Interviewer: The target is an HTH marR-type domain-containing protein from Lactobacillaceae, with this sequence: MTHHFYETCAYFTAARYMRTVEGLATQTFQPTGMKPAYSYIMLALEDRHPQTVTDLATTLGYDRSSIYRMVQRLEQRGLVRLYPVGKSATVDLLPNSAAFLKTANQCLSAWGQLTDAKLGPDKAAMTRLLTTNNAKLRS

The starting antibody Fv, numbered sequentially along each chain, is: VH: EVQLVESGGGLVQPGGSLRLSCAASGFTFDKYDMNWVRQAPGKGLEWVSWIFLPGNWKYYADSVKGRFTISRDNAKNSLSLQMNSLRDEDTAVYYCARENDDSSGGHADVWGQGTTVTVSS VL: DIQMTQSPSSVSASVGDRVTITCRASQGIKNELAWYQQKPGKAPKFLIYAASNLQSGVPSRFSGSGSGTDFTLTISSLQPEDFATYYCLQEYTGRETFGGGTKVEIK

In silico complex, binder last:
């Protein structure tokens, strides 16, 4: 009996794809000196700051504790400031983030070019379906 | 299964001290803010204290501020409440409560069964 | 601190009755109000957040409404398991305060 999950299981196919993408993205974002997740946090803050750890977690699809730990690491590098406002943990960009953000934007552009080349016209449909299907699973 | 179990309650004279403990299991403890809530005999609920994920930020009700200290040990999955200078009005059942991970409004979704503190002369 | 006044302090009702509990804040708290249920000898159970949103697993006969200072919890058709004490909690400040409670008793 042959199983069909290799190409049809939503969990398995997504997990396999993510393992491949993580390796390629790690290489592409290497100039930042940090794993890709840190660049996406910083880019989300570039779009809007200050914002809370909860806001970042919701937007980026992480739990609060994971975002808090990554933000602490960014703070240790002098890139952000982390401070309480009531029960909220608030994050703001520091001036020293400018060089990191320049590098992160260059890495993001290179990543876009690499995935355009490797995935071709299927990329847009894939990212749209991932976004809409993730929203369905969260509702 | 998600559980919170309080311990350390007992009988104490006014001016005395007690340390309450709360053992957490069945979930990743350091992902959640934690609370202490108390209930005096025949009375309603009273929020006592709150502590942030790593334990660095804390709030207290005015009735206990300066006398109680909340703390957590994330390596041991435990929450603590050090109660000093106890008064008759501190007599209550003390509940340990987990705050929902995704709550922006702060609501306690999992509660222990409580431990009883009696302050009596 | 923000004072929360619940009324009535108790209500006697029969299975199938519609029960309404009110909670009034001493100042505006927007929609930052939660409702809890507590049965004798048991820890409280979370029901409603942000005045009107039911927690997962809470029966649809429970509903909440209100904003500002006046809030209402309604049980549309009381069931045997609903006999309990109900508390509101303001979450508008970090120094949360409970209402005095409303005991729903069997008639």
């Amino acid at each position: 009996m042959t199983h069909h999950f290799y190409e049809t299981c939503a969990y398995f196919t997504a997990a396999r794809y993510m393992r491949t993408v993580e390796g390629l993205a790690t290489q592409t974002f290497q100039p930042t000196g940090m794993k890709p997740a840190y660049s996406y946090i910083m880019l989300a803050l570039e779009d809007r700051h200050p914002q809370t750890v909860t806001d970042l977690a919701t937007t980026l699809g992480y739990d609060r504790s994971s975002i808090y730990r990554m933000v602490q690491r960014l703070e240790q590098r002098g890139l952000v400031r982390l401070y309480p406002v009531g029960k909220s943990a608030t994050v703001d960009l520091l001036p020293n983030s400018a060089a990191f953000l320049k590098t992160a934007n260059q890495c993001l552009s290179a990543w876009g070019q690499l995935t355009d080349a490797k995935l071709g016209p299927d990329k847009a449909a894939m990212t749209r379906l991932l976004t809409t299907n993730n929203a369905k699973l969260r509702s | 299964e998600v559980q919170l179990v309080e311990s350390g309650g007992g009988l104490v004279q006014p001016g005395g001290s007690l340390r309450l403990s709360c053992a957490a299991s069945g979930f990743t403890f350091d992902k959640y803010d934690m609370n202490w809530v108390r209930q005096a005999p025949g009375k309603g609920l009273e929020w006592v204290s709150w502590i942030f994920l790593p334990g660095n930020w804390k709030y207290y009700a005015d009735s206990v501020k300066g006398r109680f200290t909340i703390s957590r040990d994330n390596a041991k999955n435990s929450l603590s409440l050090q109660m000093n200078s106890l008064r008759d009005e501190d007599t209550a059942v003390y509940y340990c409560a987990r705050e929902n991970d995704d709550s922006s409004g702060g609501h306690a979704d999992v509660w222990g069964q409580g431990t009883t503190v009696t302050v009596s002369s | 601190d923000i004072q929360m006044t619940q009324s009535p302090s108790s209500v006697s009702a029969s299975v199938g009755d519609r029960v309404t509990i009110t909670c009034r804040a001493s100042q505006g708290i927007k929609n930052e109000l939660a409702w809890y249920q507590q049965k004798p000898g048991k820890a409280p159970k979370f029901l409603i957040y942000a005045a009107s949103n039911l927690q997962s697993g809470v029966p649809s006969r429970f509903s909440g409404s209100g904003s500002g200072t006046d809030f209402t919890l309604t049980i549309s058709s009381l069931q045997p398991e609903d006999f309990a004490t109900y508390y509101c909690l303001q979450e508008y400040t970090g120094r949360e305060t409970f209402g005095g409670g409303t005991k729903v008793e069997i008639k």

Designer: Every structure and binding effect here is a computer prediction rather than a measurement.

Interviewer: How do you rate the first trial, VH Y59Q?

Designer: Neutral for predicted binding, most likely. The starting design has no reliable pose, and the new glutamine in CDR-H2 only grazes target G86, so there is little to interpret. The start remains the working design.

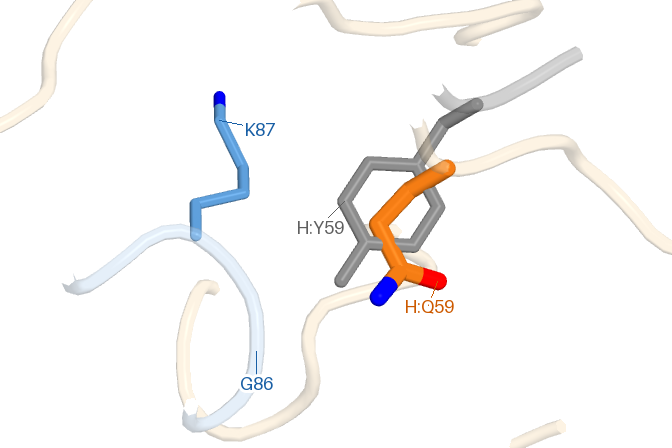
VH Y59Q near target G86 and K87, with the old side chain in gray, the new one in orange and target residues in blue. In every panel, a dashed line is a polar contact in that particular model; the text goes by what most predictions agree on, which may be fewer bonds.

Interviewer: Is binding diminished with VH K31R and VL E96Y together?

Designer: Yes, it is predicted to weaken. The pair keeps a positive charge in CDR-H1 and removes a negative one from CDR-L3. Neither design docks convincingly, and I can't divide the blame between the mutations. Both are dropped.

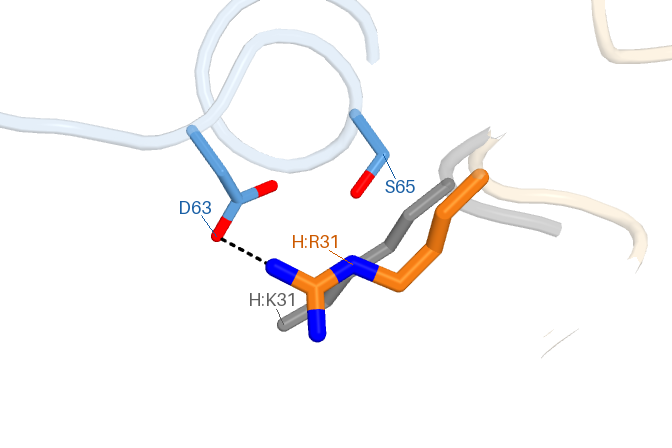
VH K31R beside target D63 and S65.

Interviewer: Quick question: does VL E96R make it bind better?

Designer: No, it is expected to bind worse, so glutamate stays. Reversing the charge could be unfavorable near a basic part of the target, but there are no dependable contacts to confirm that.

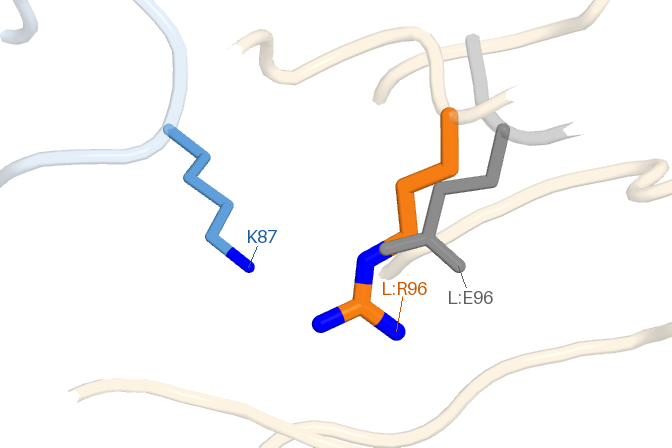
VL E96R with target K87.

Interviewer: Is the effect of VH F52Q plus VH Y59L on affinity positive, negative or null?

Designer: Negative, as computed, and neither is kept. Both mutations remove aromatic rings from CDR-H2, which might cost packing surface, though the poses are too uncertain to show it.

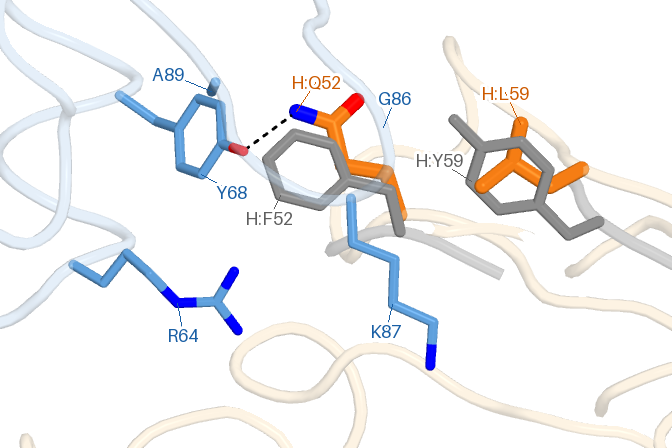
VH F52Q and VH Y59L with target R64, Y68, G86, K87 and A89.

Interviewer: Summarise the binding consequence of VH E99W with VH D101W.

Designer: Reduced predicted binding. CDR-H3 trades its acidic side chains at these positions for bulky rings. Lost charge or crowding could be responsible, but no trustworthy pose settles the matter. The working design is still the start.

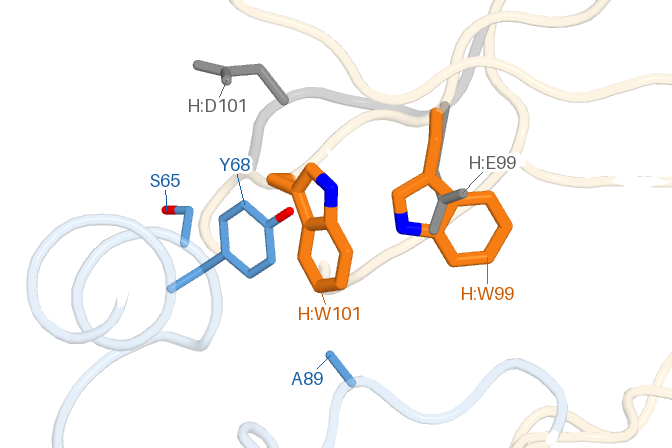
VH E99W and VH D101W near target S65, Y68 and A89, with the old binder laid onto the new pose.

Interviewer: How do you rate VH K31N?

Designer: Beneficial for predicted binding, most likely. There is now a credible pose, in which this CDR-H1 asparagine rests against target D63 and hydrogen bonds to the backbone of target R64 and S65, where a loop enters a helix. A short, neutral amide probably fits that spot better than a long, charged lysine. VH N31 joins the working design.

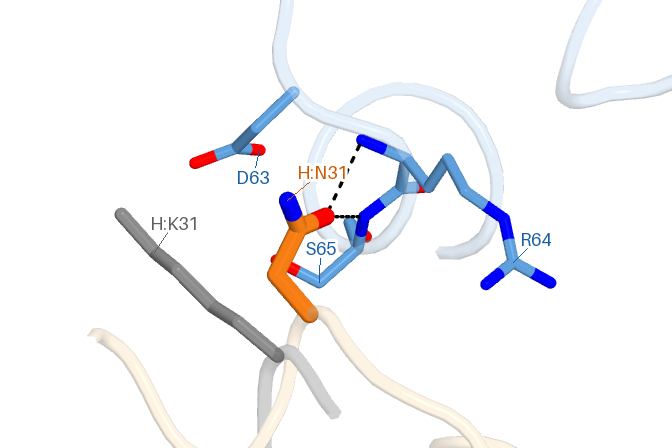
VH K31N with target D63, R64 and S65.

Interviewer: Is binding diminished in the VH G106H variant?

Designer: No, it is predicted to be enhanced. The glycine in CDR-H3 makes no lasting contact, whereas histidine lies against K87 in a target loop. Lysine has a long hydrocarbon stem beneath its charge, and the ring plausibly helps cover it. This mutation carries forward too.

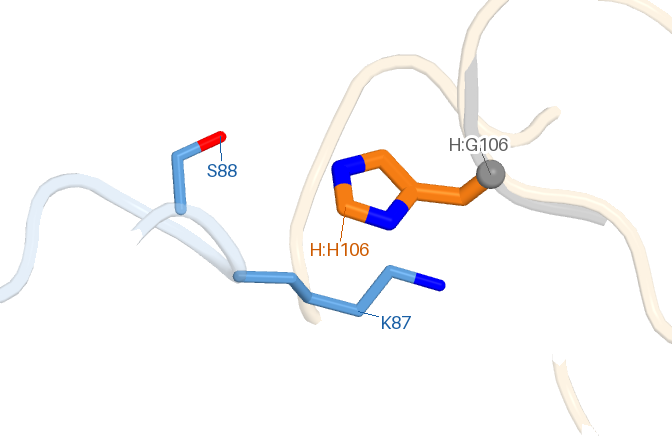
VH G106H beside target K87 and S88.

Interviewer: Does combining VH P54G with VL E96D make it bind better?

Designer: Yes, modelled binding goes up. In CDR-H2, glycine gives up most of the proline's contact with target Y68, while neighboring VH L53 gains packing against that ring. In CDR-L3, the shorter aspartate keeps the salt bridge to target K87, although VH Y59 loses its contact with that lysine.

Removing proline may let the loop settle, or the shorter acid may fit better. Neither mutation appears alone, so neither gets the credit. Both enter the working design.

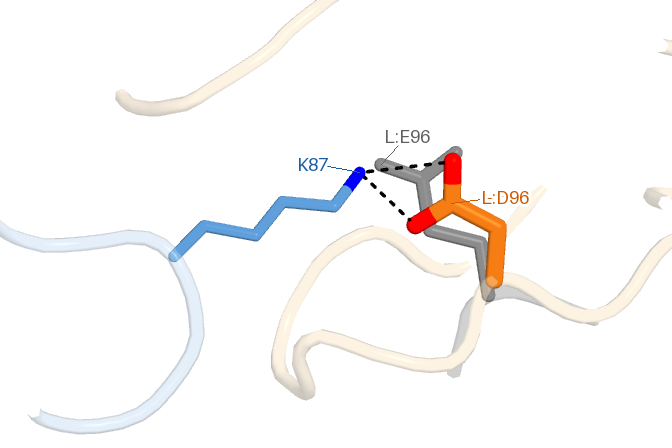
VL E96D with target K87.

Interviewer: Is the effect of VH Y59A on affinity positive, negative or null?

Designer: Strongly negative in the prediction. The tyrosine sits against target G86 and hydrogen bonds to its backbone, while alanine holds no steady contact, presumably because it can't reach. Glutamine makes little difference here in the first trial, but that comparison is with a design lacking a settled pose. Tyrosine stays.

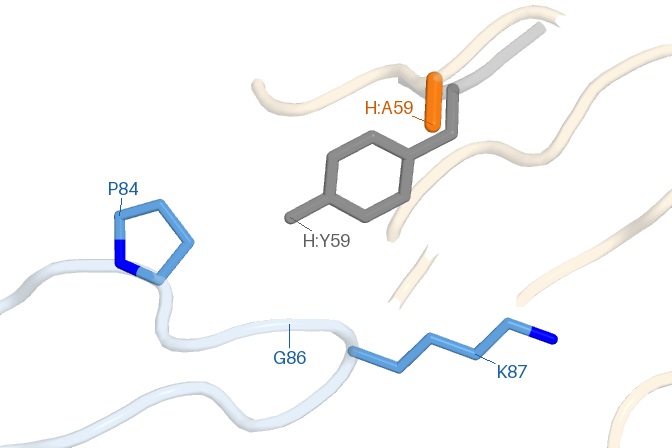
VH Y59A near target P84, G86 and K87.

Interviewer: Summarise what VH D33Q does to binding.

Designer: Greatly reduced binding, as modelled. This CDR-H1 aspartate forms a salt bridge with target R64, and neutral glutamine merely brushes target R64 and K87. The backbone of VH D101 gains a hydrogen bond to the arginine, but that appears a poor substitute for the charge pair. The working design keeps aspartate.

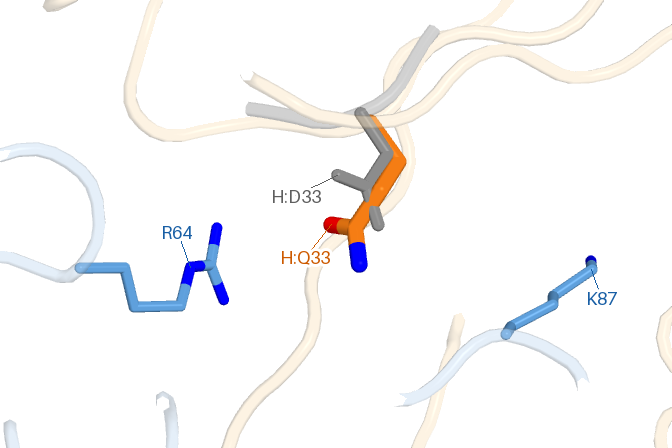
VH D33Q with target R64 and K87.

Interviewer: How do you rate VH W57D?

Designer: Most likely very harmful, going by predicted binding. The CDR-H2 tryptophan spreads across target L82, Y83, P84 and A89, all in strands. With aspartate, the binder no longer has a reliable pose. A small, charged group seems ill suited to that largely hydrophobic surface, and the mutation is discarded.

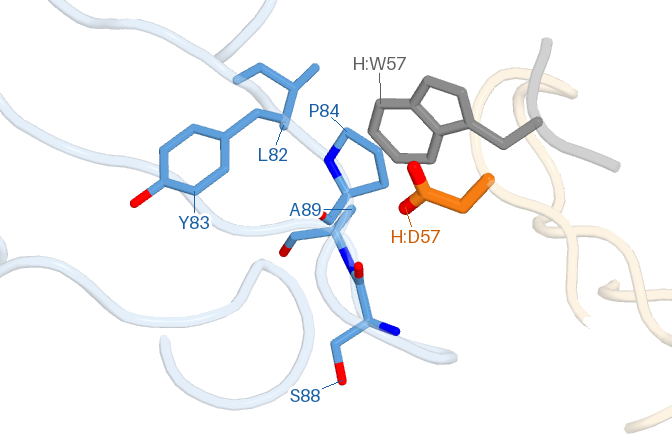
VH W57D with target L82, Y83, P84, S88 and A89.

Interviewer: Is binding diminished with VH W57F plus VH H106G?

Designer: Yes, predicted binding is diminished. Phenylalanine touches the same strand residues as tryptophan, but glycine gives up the histidine's contact with target K87.

The surroundings shift as well. VH N35 gains a hydrogen bond to target K87, VH W47 meets that lysine, and VH W50 meets target S88. Meanwhile VH D30 loses its salt bridge to target R69, and hydrogen bonds disappear between VH N31 and target R64 and between VH Y59 and target G86. Given its earlier benefit, losing histidine probably contributes, but the phenylalanine's own effect is unresolved. Neither mutation is kept.

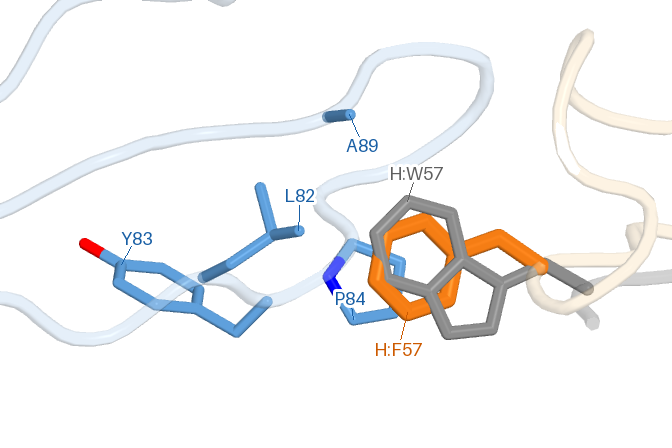
VH W57F with target L82, Y83, P84 and A89.

Interviewer: Does VH D30W improve binding?

Designer: No, it is expected to bind worse. The CDR-H1 aspartate pairs with R69 on the target helix, whereas tryptophan only skims target S65. Next door, VH N31 exchanges its hydrogen bonds to the target backbone for ones to the side chains of target D63 and S65. The lost salt bridge is the likeliest cost, and aspartate stays.

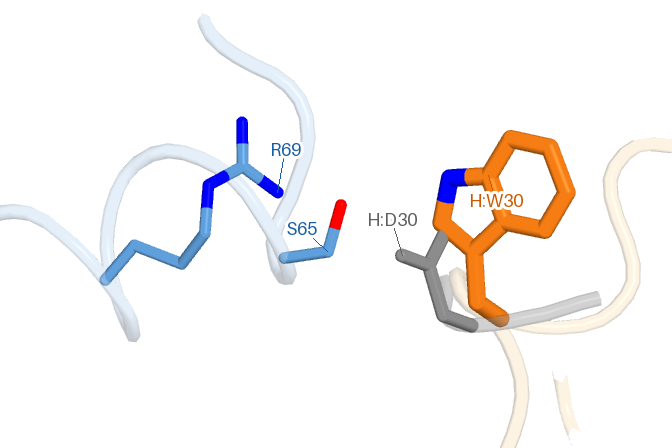
VH D30W near target S65 and R69.

Interviewer: Is the effect of VH F52M with VH Y59R positive, negative or null?

Designer: Negative for computed affinity, by a wide margin. Phenylalanine spans target Y68 in the helix and target A89 in a strand, while methionine reaches only the former. Arginine preserves the tyrosine's hydrogen bond to the backbone of target G86 but loses the packing there. Flat rings may fill these spaces better than flexible chains, though the trial can't say which mutation costs more. Both are left behind.

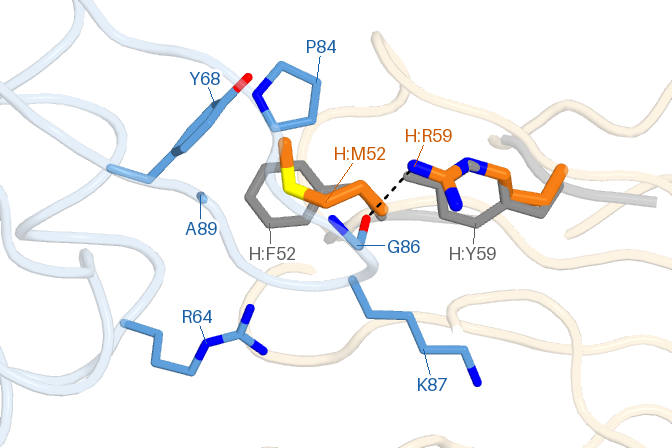
VH F52M and VH Y59R with target R64, Y68, P84, G86, K87 and A89.

Interviewer: Summarise the binding consequence of VH L53Y.

Designer: Sharply reduced predicted binding. Tyrosine lies against target R64 and Y68 just as leucine does, so its own contacts don't explain the drop. Elsewhere, VH D33 loses its salt bridge to target R64, and the VH D101 backbone gains a hydrogen bond to that arginine, echoing VH D33Q. The larger ring may disturb how the arginine sits. Leucine is retained.

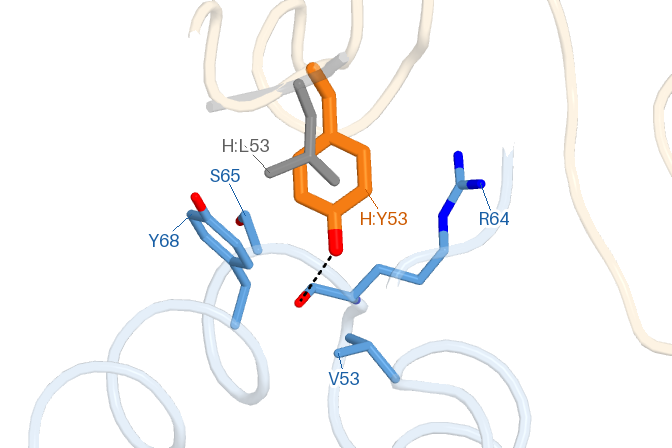
VH L53Y among target V53, R64, S65 and Y68.

Interviewer: And how do you rate VH L53R?

Designer: Very harmful to modelled binding, most likely. Arginine keeps contact with target Y68 but loses target R64. VH N31 also loses its packing against target D63 and its hydrogen bonds with target R64, although the VH D101 backbone again gains one. Charge repulsion may play a part, and both replacements suggest that this site suits a compact hydrophobic residue. The working design is unchanged.

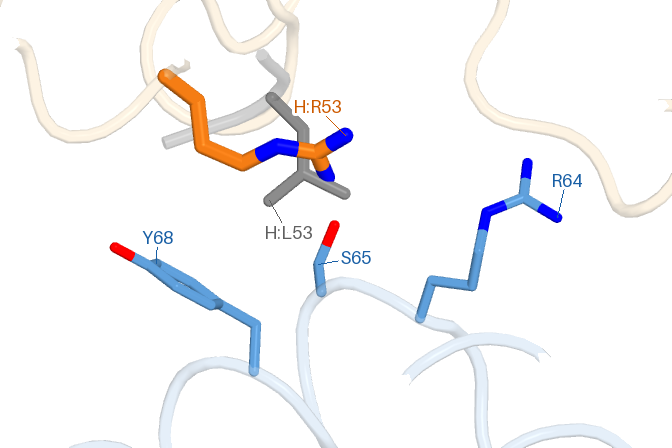
VH L53R with target R64, S65 and Y68.

Interviewer: Is binding diminished in the VL G94A variant?

Designer: No, it is predicted to stay about the same. The CDR-L3 glycine hardly reaches target K87, while alanine settles against target G86. VH N31 also gains hydrogen bonds to target D63 and S65 and loses one to the backbone of target R64. These shifts bring no clear advantage, so glycine stays.

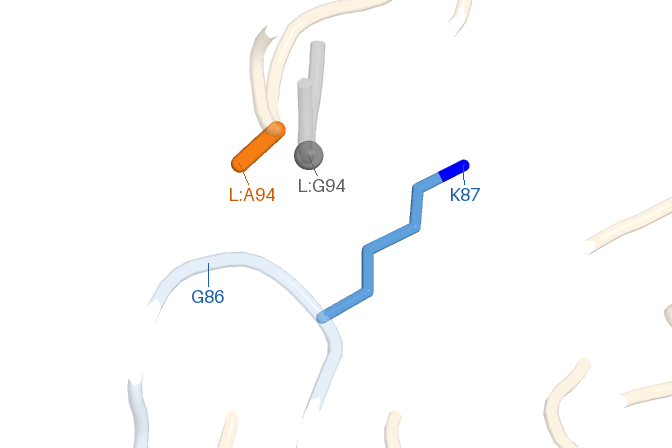
VL G94A beside target G86 and K87.

Interviewer: Which design comes out best overall?

Designer: The one carrying VH K31N, VH P54G, VH G106H and VL E96D. It is predicted to bind far better than the start, and its interface is modelled with confidence. Its sequence is: VH: EVQLVESGGGLVQPGGSLRLSCAASGFTFDNYDMNWVRQAPGKGLEWVSWIFLGGNWKYYADSVKGRFTISRDNAKNSLSLQMNSLRDEDTAVYYCARENDDSSGHHADVWGQGTTVTVSS VL: DIQMTQSPSSVSASVGDRVTITCRASQGIKNELAWYQQKPGKAPKFLIYAASNLQSGVPSRFSGSGSGTDFTLTISSLQPEDFATYYCLQEYTGRDTFGGGTKVEIK

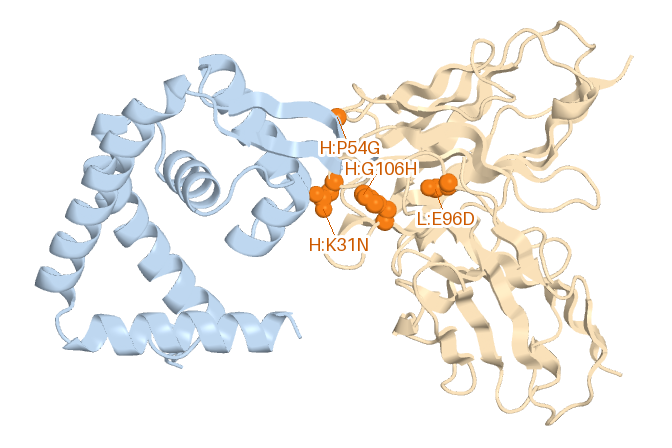
The whole final complex, with the target in pale blue, the binder in pale orange and the side chains that differ from the start as orange spheres.

Interviewer: What does this target want from a binder?

Designer: The predictions favor acids facing its basic residues. VH D30 pairs with target R69, and VH D33 and VH D101 pair with target R64, with VH D101 also hydrogen bonding to target T54. VH E99 and VL D96 meet the charge of target K87, while the rings of VH W50 and VH H106 lie against that lysine.

They also favor an aromatic and hydrophobic CDR-H2: VH W57 over the target's strands, VH F52 between target Y68 and A89, VH Y59 at target G86, and compact VH L53 against target R64 and Y68. Small amides supply hydrogen bonds, VH N31 at the start of the target helix and VH N56 at target Y68. VH G54 and VL D96 are supported only as a pair.

The changes to avoid, on these predictions, are removing or reversing the interface acids, placing a bulky or positive residue at VH 53, putting an acid at VH 57, and trimming away the side chains at VH 59 or VH 106. A replacement can keep its own contacts and still upset its neighbors', especially around target R64.